# Mutating a minibinder against a Bdellovibrionales NUDIX domain-containing protein

The target was a NUDIX domain-containing protein from Bdellovibrionales.

Target sequence: MKSKDKYRRGVCGIFLAQDGLVLLGERQGQAGQWQFPQGGMEDGETIVEALHREMDEEVGIRKITILRQTEEWIAYNFPEGLFKKTHFIGQQHIYFVLDGSKIVAESIKERDEFARFAWFTPQQAYDRIVHWKKAAYLEALGLLGFPIKA

Starting minibinder: NMEEILLVLLDLDPDSEEFREAVLELVASGELEAFLAAVKGQSDANQARIFYGMGEIGKNNPELRREMMAFMERNYSKEKQKRLYEIYRNR

Predicted structure:
């Protein structure tokens, strides 16, 4: 076995507005599929470098102010049986809460990954995320102090 | 199912080893054409992203390259092929 990392490492950004709303992007070509901006780490990057790169790429935001983060990696498995020969079985992320108080979601241009952006409650983020990411969202949002229920 | 495979591949960096492994499994299992049909239903940006990643793999994988080219000739106009290439070039 060559690789020990069965969960691809990445970062997830939660832009927080002053009214407690969080920023979600609607995935291109997947109407109704809203999620936090996220992306994988590249070789040689620190976690914070990956965060800056991913938020620029996914949201177009270069000025990042980190308010808090999860201390542990939070993992999820991809649906069972999708891949039989790959070494990976899922993804794991550090979740960052970022200052979103200056963001106008309607002004964010269409991106490669996201067709548009909007503000949601933390509960709506959990309710809308694809089923195999729900447990990870519940854990991350709970650890970060957001009001949500399973 | 092919929709879930597509969502996973769209989450992966097209330059990643994870993406490469997933694509090569689709080739080996004979499922590449079904996957490409699912890709065809996506936005131009998502199609360009997937084709960029698969094109890089195809530089050293003739079977993948042949299947992709055949699928594109059957299912894409020359104008659409140029549009997707331009999105990829300007990435």
């Amino acid at each position: 076995m060559k690789s020990k990392d069965k969960y691809r490492r990445g970062v997830c950004g939660i832009f927080l507005a002053q009214d407690g709303l969080v920023l979600l992007g609607e995935r291109q070509g997947q109407a109704g599929q809203w999620q936090f901006p996220q992306g994988g780490m590249e070789d040689g990057e620190t976690i914070v470098e990956a965060l800056h790169r991913e938020m620029d790429e996914e949201v177009g935001i270069r000025k990042i102010t980190i308010l808090r983060q999860t201390e542990e990696w939070i993992a999820y498995n991809f649906p069972e049986g999708l891949f039989k020969k790959t070494h990976f079985i899922g993804q794991q992320h550090i979740y960052f809460v970022l200052d979103g108080s200056k963001i106008v979601a309607e002004s964010i241009k269409e991106r490669d990954e996201f067709a548009r952006f909007a503000w949601f409650t933390p509960q709506q983020a959990y309710d809308r995320i694809v089923h195999w990411k729900k447990a990870a969202y519940l854990e991350a949002l709970g650890l970060l102090g957001f009001p949500i229920k399973a | 199912n092919m929709e879930e495979i597509l969502l996973v591949l769209l989450d992966l960096d097209p330059d990643s080893e994870e993406f490469r492994e997933a694509v090569l499994e689709l080739v080996a299992s004979g499922e590449l054409e079904a996957f490409l049909a699912a890709v065809k239903g996506q936005s131009d940006a998502n199609q360009a992203r997937i084709f960029y990643g698969m094109g890089e793999i195809g530089k050293n994988n003739p079977e993948l390259r042949r299947e992709m080219m055949a699928f594109m000739e059957r299912n894409y106009s020359k104008e659409k092929q140029k549009r997707l290439y331009e999105i990829y070039r300007n990435r």

All structures and outcomes below were computed, and none was verified by measurement.

## Step 1: D11->G and Q42->H

Binder D11 formed salt bridges with target R27 and K133, while binder Q42 hydrogen-bonded to target Q30. The double mutant underperformed badly in silico and was dropped.

It could not be placed reliably on the target. Glycine probably hurt by removing a carboxylate held between two positive charges and by loosening helix 1, although H42 may have contributed.

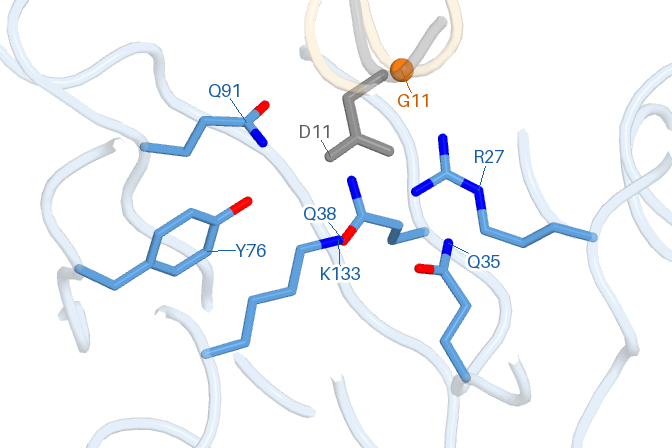
D11->G overlaid on the earlier pose near target R27 and K133, with the old side chain gray, the new residue orange and target residues blue. In every panel, a dashed line is a polar contact in that particular model; the discussion ignores those that don't recur across predictions.

## Step 2: E25->Q and A45->N

In helix 2, binder E25 lay against target F83 and K84 and hydrogen-bonded to the backbone of K84 and K85. Binder A45, in helix 4, grazed target D112. The calculation disfavored this pair, so the parent sequence stood.

Q25 kept those contacts and added a hydrogen bond to the target's L82 backbone, while N45 only brushed target R111 and D112. The salt bridge from binder R49 to target E113 disappeared, which may have outweighed the extra bond.

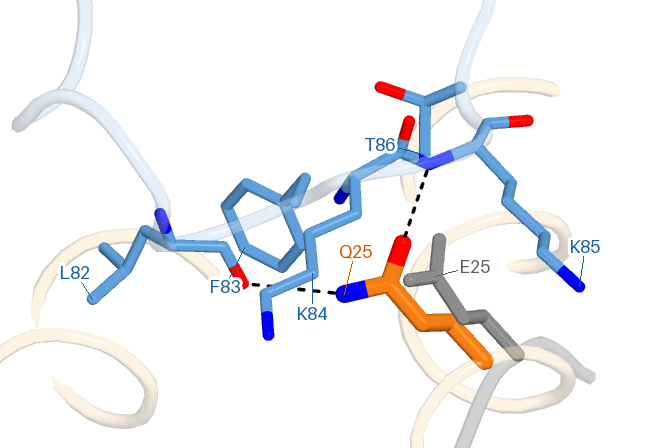
E25->Q beside target L82, F83, K84 and K85.

## Step 3: L7->M and E25->S

Binder L7, in helix 1, rested on target Q30 and W132 and made a backbone hydrogen bond with R27. Binder E25 still held the target's F83–K85 loop. The modelled interface improved, and both mutations entered the parent sequence.

M7 kept the R27 bond and nestled against target Q33, V130 and W132, suggesting that a flexible, unbranched side chain suited that patch. S25 retained the F83 contact and the K84 backbone bond, so a long acid seemed unnecessary there. Neither mutation was tested alone.

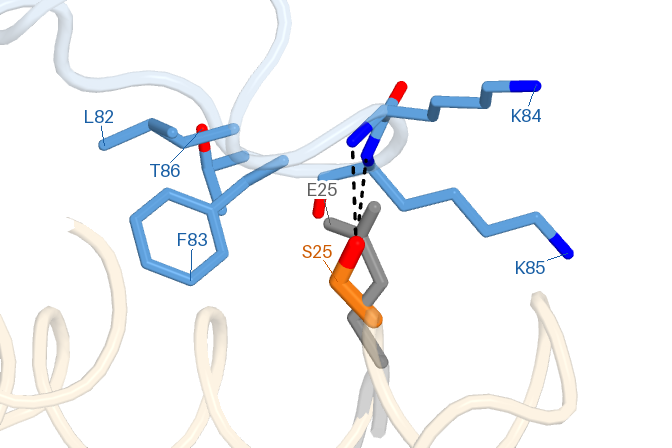
E25->S beside the target loop from L82 to T86.

## Step 4: L9->K and E21->K

Binder L9 had only a glancing contact with target F83. Binder E21 leaned on target T86 and H87, with hydrogen bonds to H87. The two lysines were predicted to be severely damaging and were discarded.

No dependable binding geometry emerged. Lysine could not replace glutamate as a hydrogen-bond acceptor, and K9 would have put a charge near an aromatic ring, so either could have been responsible.

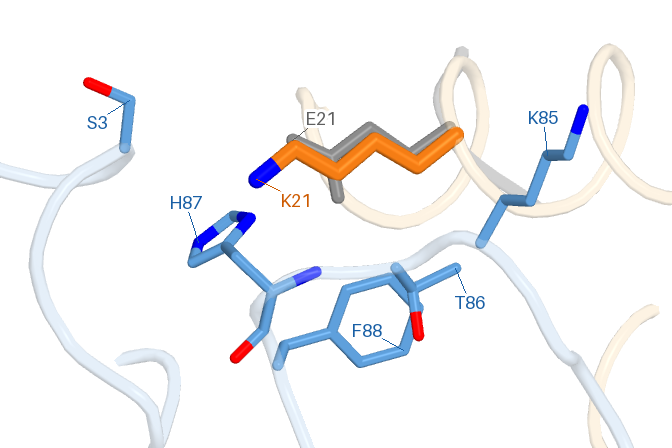
E21->K superimposed on the earlier pose, with target T86, H87 and F88.

## Step 5: S43->D and R91->I

These binder loop residues sat at the fringe, S43 skimming target Q28 and G29, and R91 skimming target D112. The variant underperformed the parent sequence in silico and was not kept.

D43 remained marginal, whereas I91 settled against D112. Binder L10 and D11 gained hydrogen bonds to target R27 and Q38, respectively, and binder E18 lost contact with target H87. These mixed changes did not clearly explain the result.

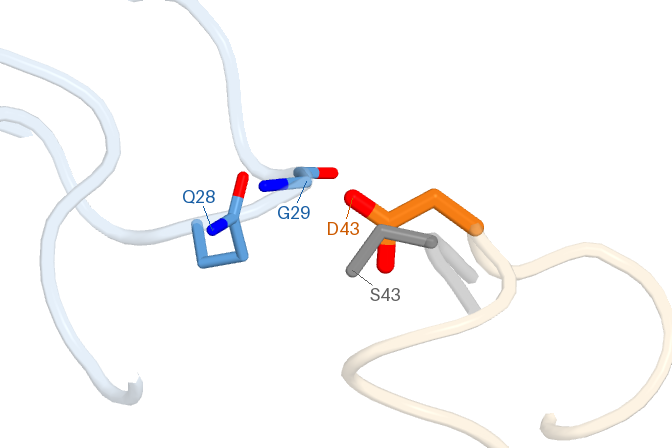
S43->D next to target Q28 and G29.

## Step 6: D11->K and L26->N

Binder D11 paired with target R27 and K133, and binder L26, in helix 2, touched target F83. The calculation strongly disfavored the combination, leaving the parent sequence unchanged.

The model found no convincing placement. K11 would have faced two like charges, and N26 offered a polar amide to a hydrophobic ring. Both were plausible causes.

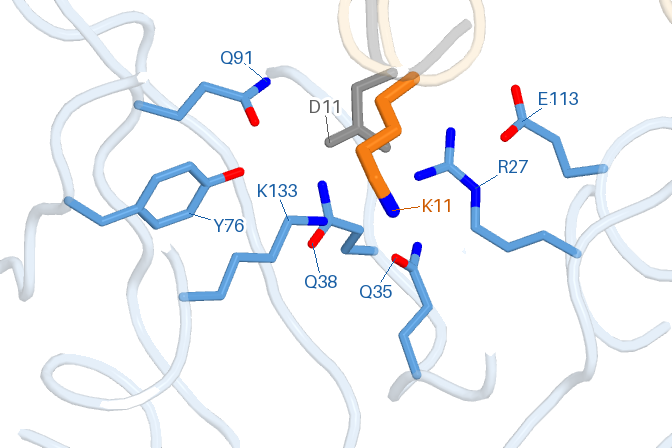
D11->K laid onto the earlier pose among target R27, E113 and K133.

## Step 7: I5->F and E17->Y

Binder I5, in helix 1, sat against target L82 and F83, while binder E17, in helix 2, just reached target S3 and H87. With the two aromatics, the modelled interface deteriorated, and neither was retained.

F5 touched the same partners, Y17 lay on target S3 and K4, and binder V8 gained contacts with target L82 and W132. However, binder S25 lost its hold on target F83 and K84, and binder E18 left target H87. The added bulk may have shifted helix 2.

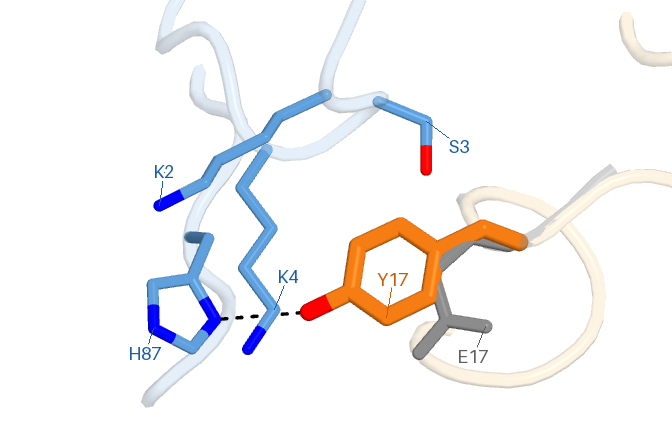
E17->Y with target K2, S3, K4 and H87.

## Step 8: L10->Y and D11->T

Binder L10 lightly touched target R27, Q30 and E113, next to the salt bridges made by binder D11. This pair fell far behind the parent sequence in silico and was abandoned.

The complex was too uncertain to read contacts from. Threonine, like glycine and lysine, lacked the negative charge, pointing to the lost salt bridges as a shared cause. A bulky Y10 could also have crowded the site.

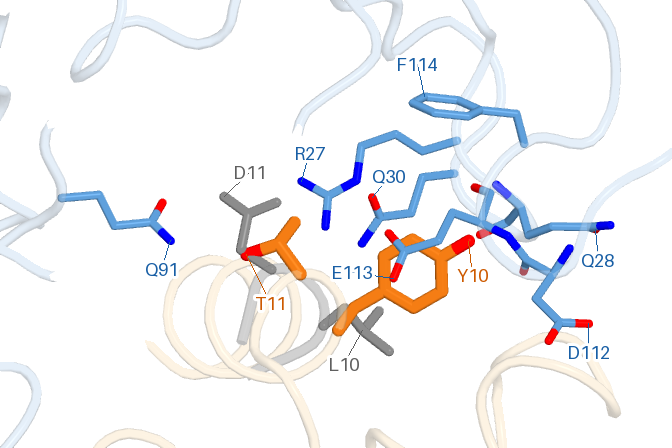
D11->T and L10->Y mapped onto the earlier pose near target R27, Q30 and E113.

## Step 9: L12->M and G41->E

Binder L12, in the loop after helix 1, contacted target F78. Binder G41, in helix 3, had no lasting target contact. The calculation favored this variant, which became the parent sequence.

M12 stayed on F78, and E41 found no steady partner. Elsewhere, binder V8 gained target W132, binder D11 hydrogen-bonded to target Q35, and binder E17 reached target F88, while some contacts with target H87 were lost. Methionine's flexibility may have eased the fit, or replacing glycine may have steadied helix 3.

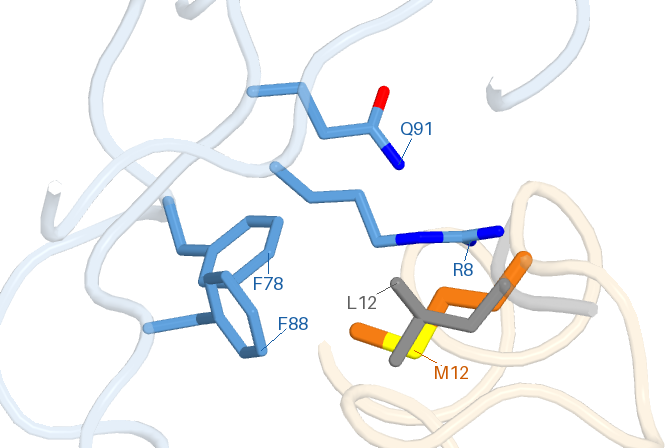
L12->M with target R8, F78, F88 and Q91.

## Step 10: E17->A and E21->F

Binder E17 now formed a salt bridge with target K2 and touched F88. Binder E21 lay along target T86, H87 and F88, hydrogen-bonding to the backbone of the latter two. The modelled interface deteriorated sharply, so both glutamates stayed.

No reliable pose remained. Neither replacement side chain could form salt bridges or conventional hydrogen bonds, which suggested that helix 2 relied on polar anchoring.

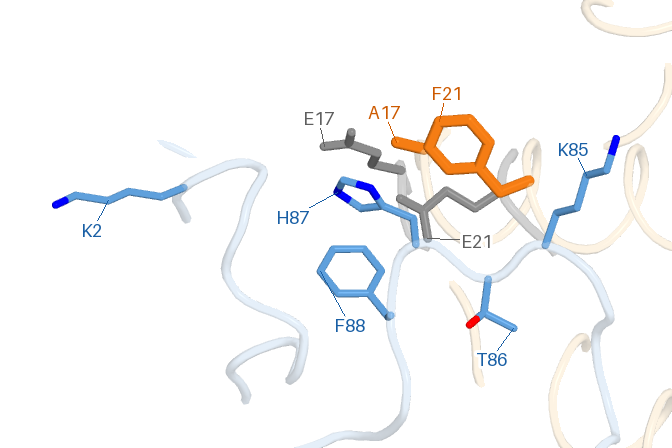
E21->F and E17->A with target K2, T86, H87 and F88.

## Step 11: I5->A and E86->K

Binder I5 covered target L82 and F83, whereas binder E86, in helix 6, made no persistent target contact. The mutations were predicted to be tolerated, with no clear gain, and the parent sequence was kept.

A5 touched only F83, and K86 stayed off the interface. Binder L26 picked up contact with target F83, perhaps compensating for the smaller side chain.

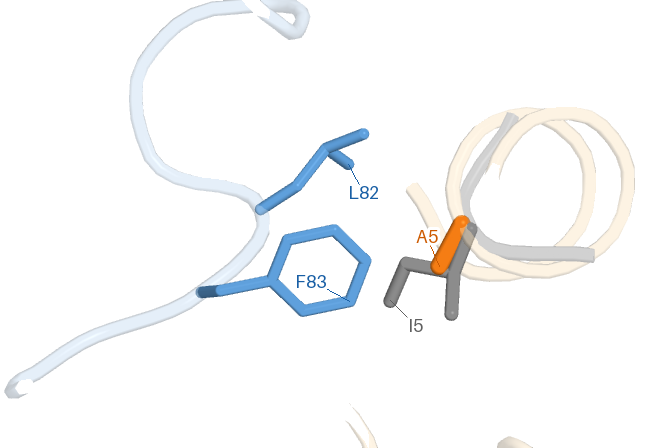
I5->A beside target L82 and F83.

## Step 12: D11->W and N46->T

Binder D11 bridged target R27 and K133 and hydrogen-bonded to Q35, though it lay near the target's like-charged E113. Binder N46, in helix 4, touched target Q28 and hydrogen-bonded to its backbone. Heavily disfavored by the calculation, the variant was set aside.

Its position on the target was unresolved. Tryptophan was probably too large for this polar site, and any relief from E113 repulsion apparently could not repay the lost salt bridges. The effect of T46 was not isolated.

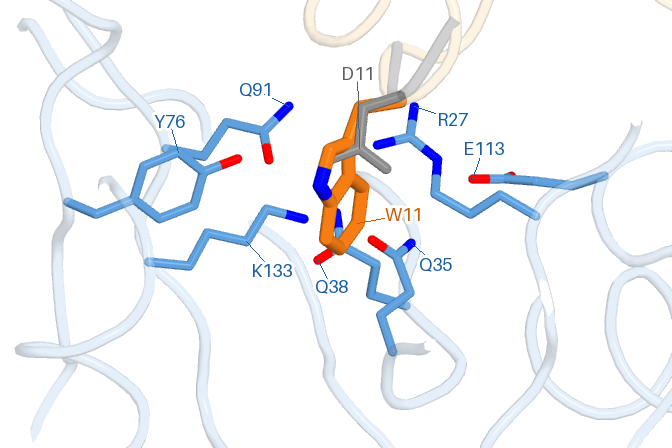
D11->W overlaid on the earlier pose among target R27, Q35, E113 and K133.

## Step 13: N46->V and M69->E

Binder N46 still hydrogen-bonded to the backbone of target Q28, and binder M69, in helix 5, had no regular target partner. This variant outperformed the parent sequence in silico and replaced it.

V46 rested on Q28 without the hydrogen bond, and E69 remained outside the interface. Binder D11 gained backbone hydrogen bonds with target Q38 and Q91, so the benefit may have been indirect. Because the N46 bond appeared dispensable, D11->W became the likelier culprit in step 12.

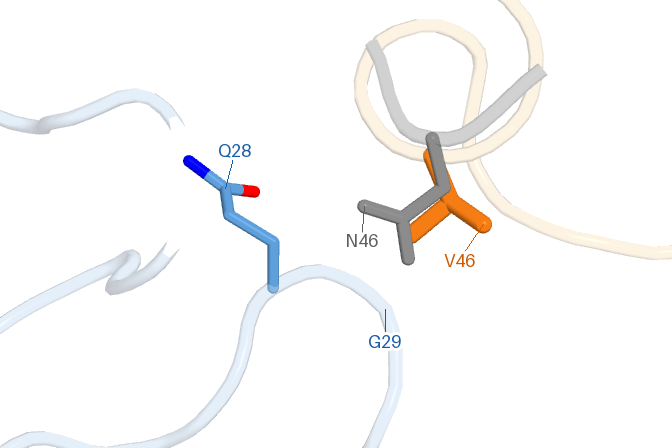
N46->V next to target Q28 and G29.

## Step 14: I5->A and V8->A

Binder I5 touched target L82 and F83, and binder V8 sat among target F78, L82, F83 and W132. Trimming both was predicted to be highly damaging, and the parent sequence stood.

A5 kept only F83, and A8 only F78 and F83. Binder D11 and E21 lost backbone hydrogen bonds with target Q38 and F88, respectively, although new contacts formed with target H131 and K85. Since I5->A had been tolerated in step 11, the likely cause was an underfilled hydrophobic pocket at position 8, possibly compounded by the double truncation.

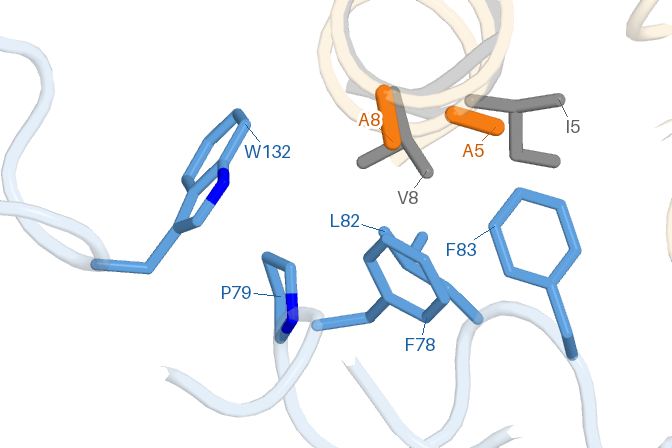
V8->A and I5->A against target F78, L82, F83 and W132.

## Step 15: A34->E and L36->A

Binder A34 and L36, both in helix 3, made no sustained contact with the target. The calculation was essentially indifferent to these mutations, and they were not adopted.

Neither new residue engaged the target. A salt bridge appeared between binder R49 and target D112, without evident benefit.

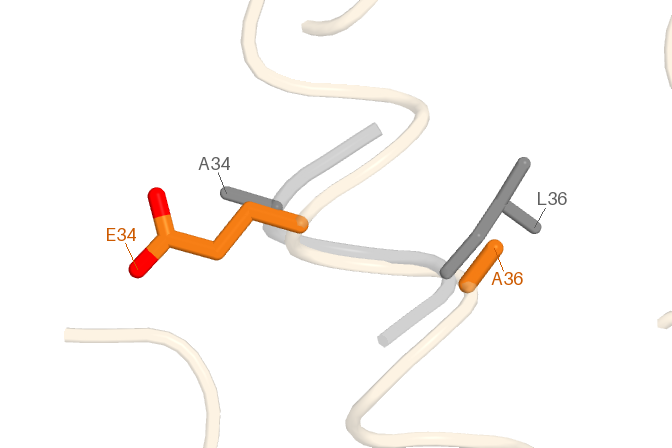
A34->E and L36->A, with no target residue close enough to be drawn.

## The resulting design and what the predictions favored

The best design came from step 13 and far outperformed the start in silico. It carried L7->M, L12->M, E25->S, G41->E, N46->V and M69->E.

Final sequence: NMEEILMVLLDMDPDSEEFREAVLSLVASGELEAFLAAVKEQSDAVQARIFYGMGEIGKNNPELRREMEAFMERNYSKEKQKRLYEIYRNR

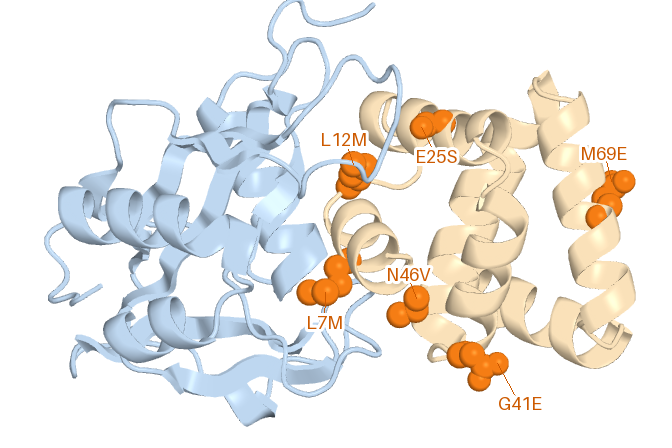
The whole final complex, with the target pale blue, the binder pale orange and side chains that differ from the start as orange spheres.

Mutations always came in pairs, so individual preferences remained inferences. The most consistent was for aspartate at binder position 11, between target R27 and K133. Every variant replacing it lost a credible pose.

Nearby, the predictions favored hydrophobic binder residues: V8 among target F78, L82, F83 and W132, M7 against target V130 and W132, and M12 on target F78. Position 5 accepted isoleucine or, with V8 intact, alanine.

Along helix 2, they favored E21 and a small polar S25 bonding to the backbone of the target's K84–F88 loop. Position 46 accepted valine against target Q28. The final model also paired binder E18, R49 and R91 with target R8, E113 and D112, respectively.

The predictions argued against replacing D11, shrinking positions 5 and 8 together, putting lysine or phenylalanine at 21, and adding aromatic bulk at both 5 and 17. Extra contacts at the rim did not reliably help when existing ones were lost.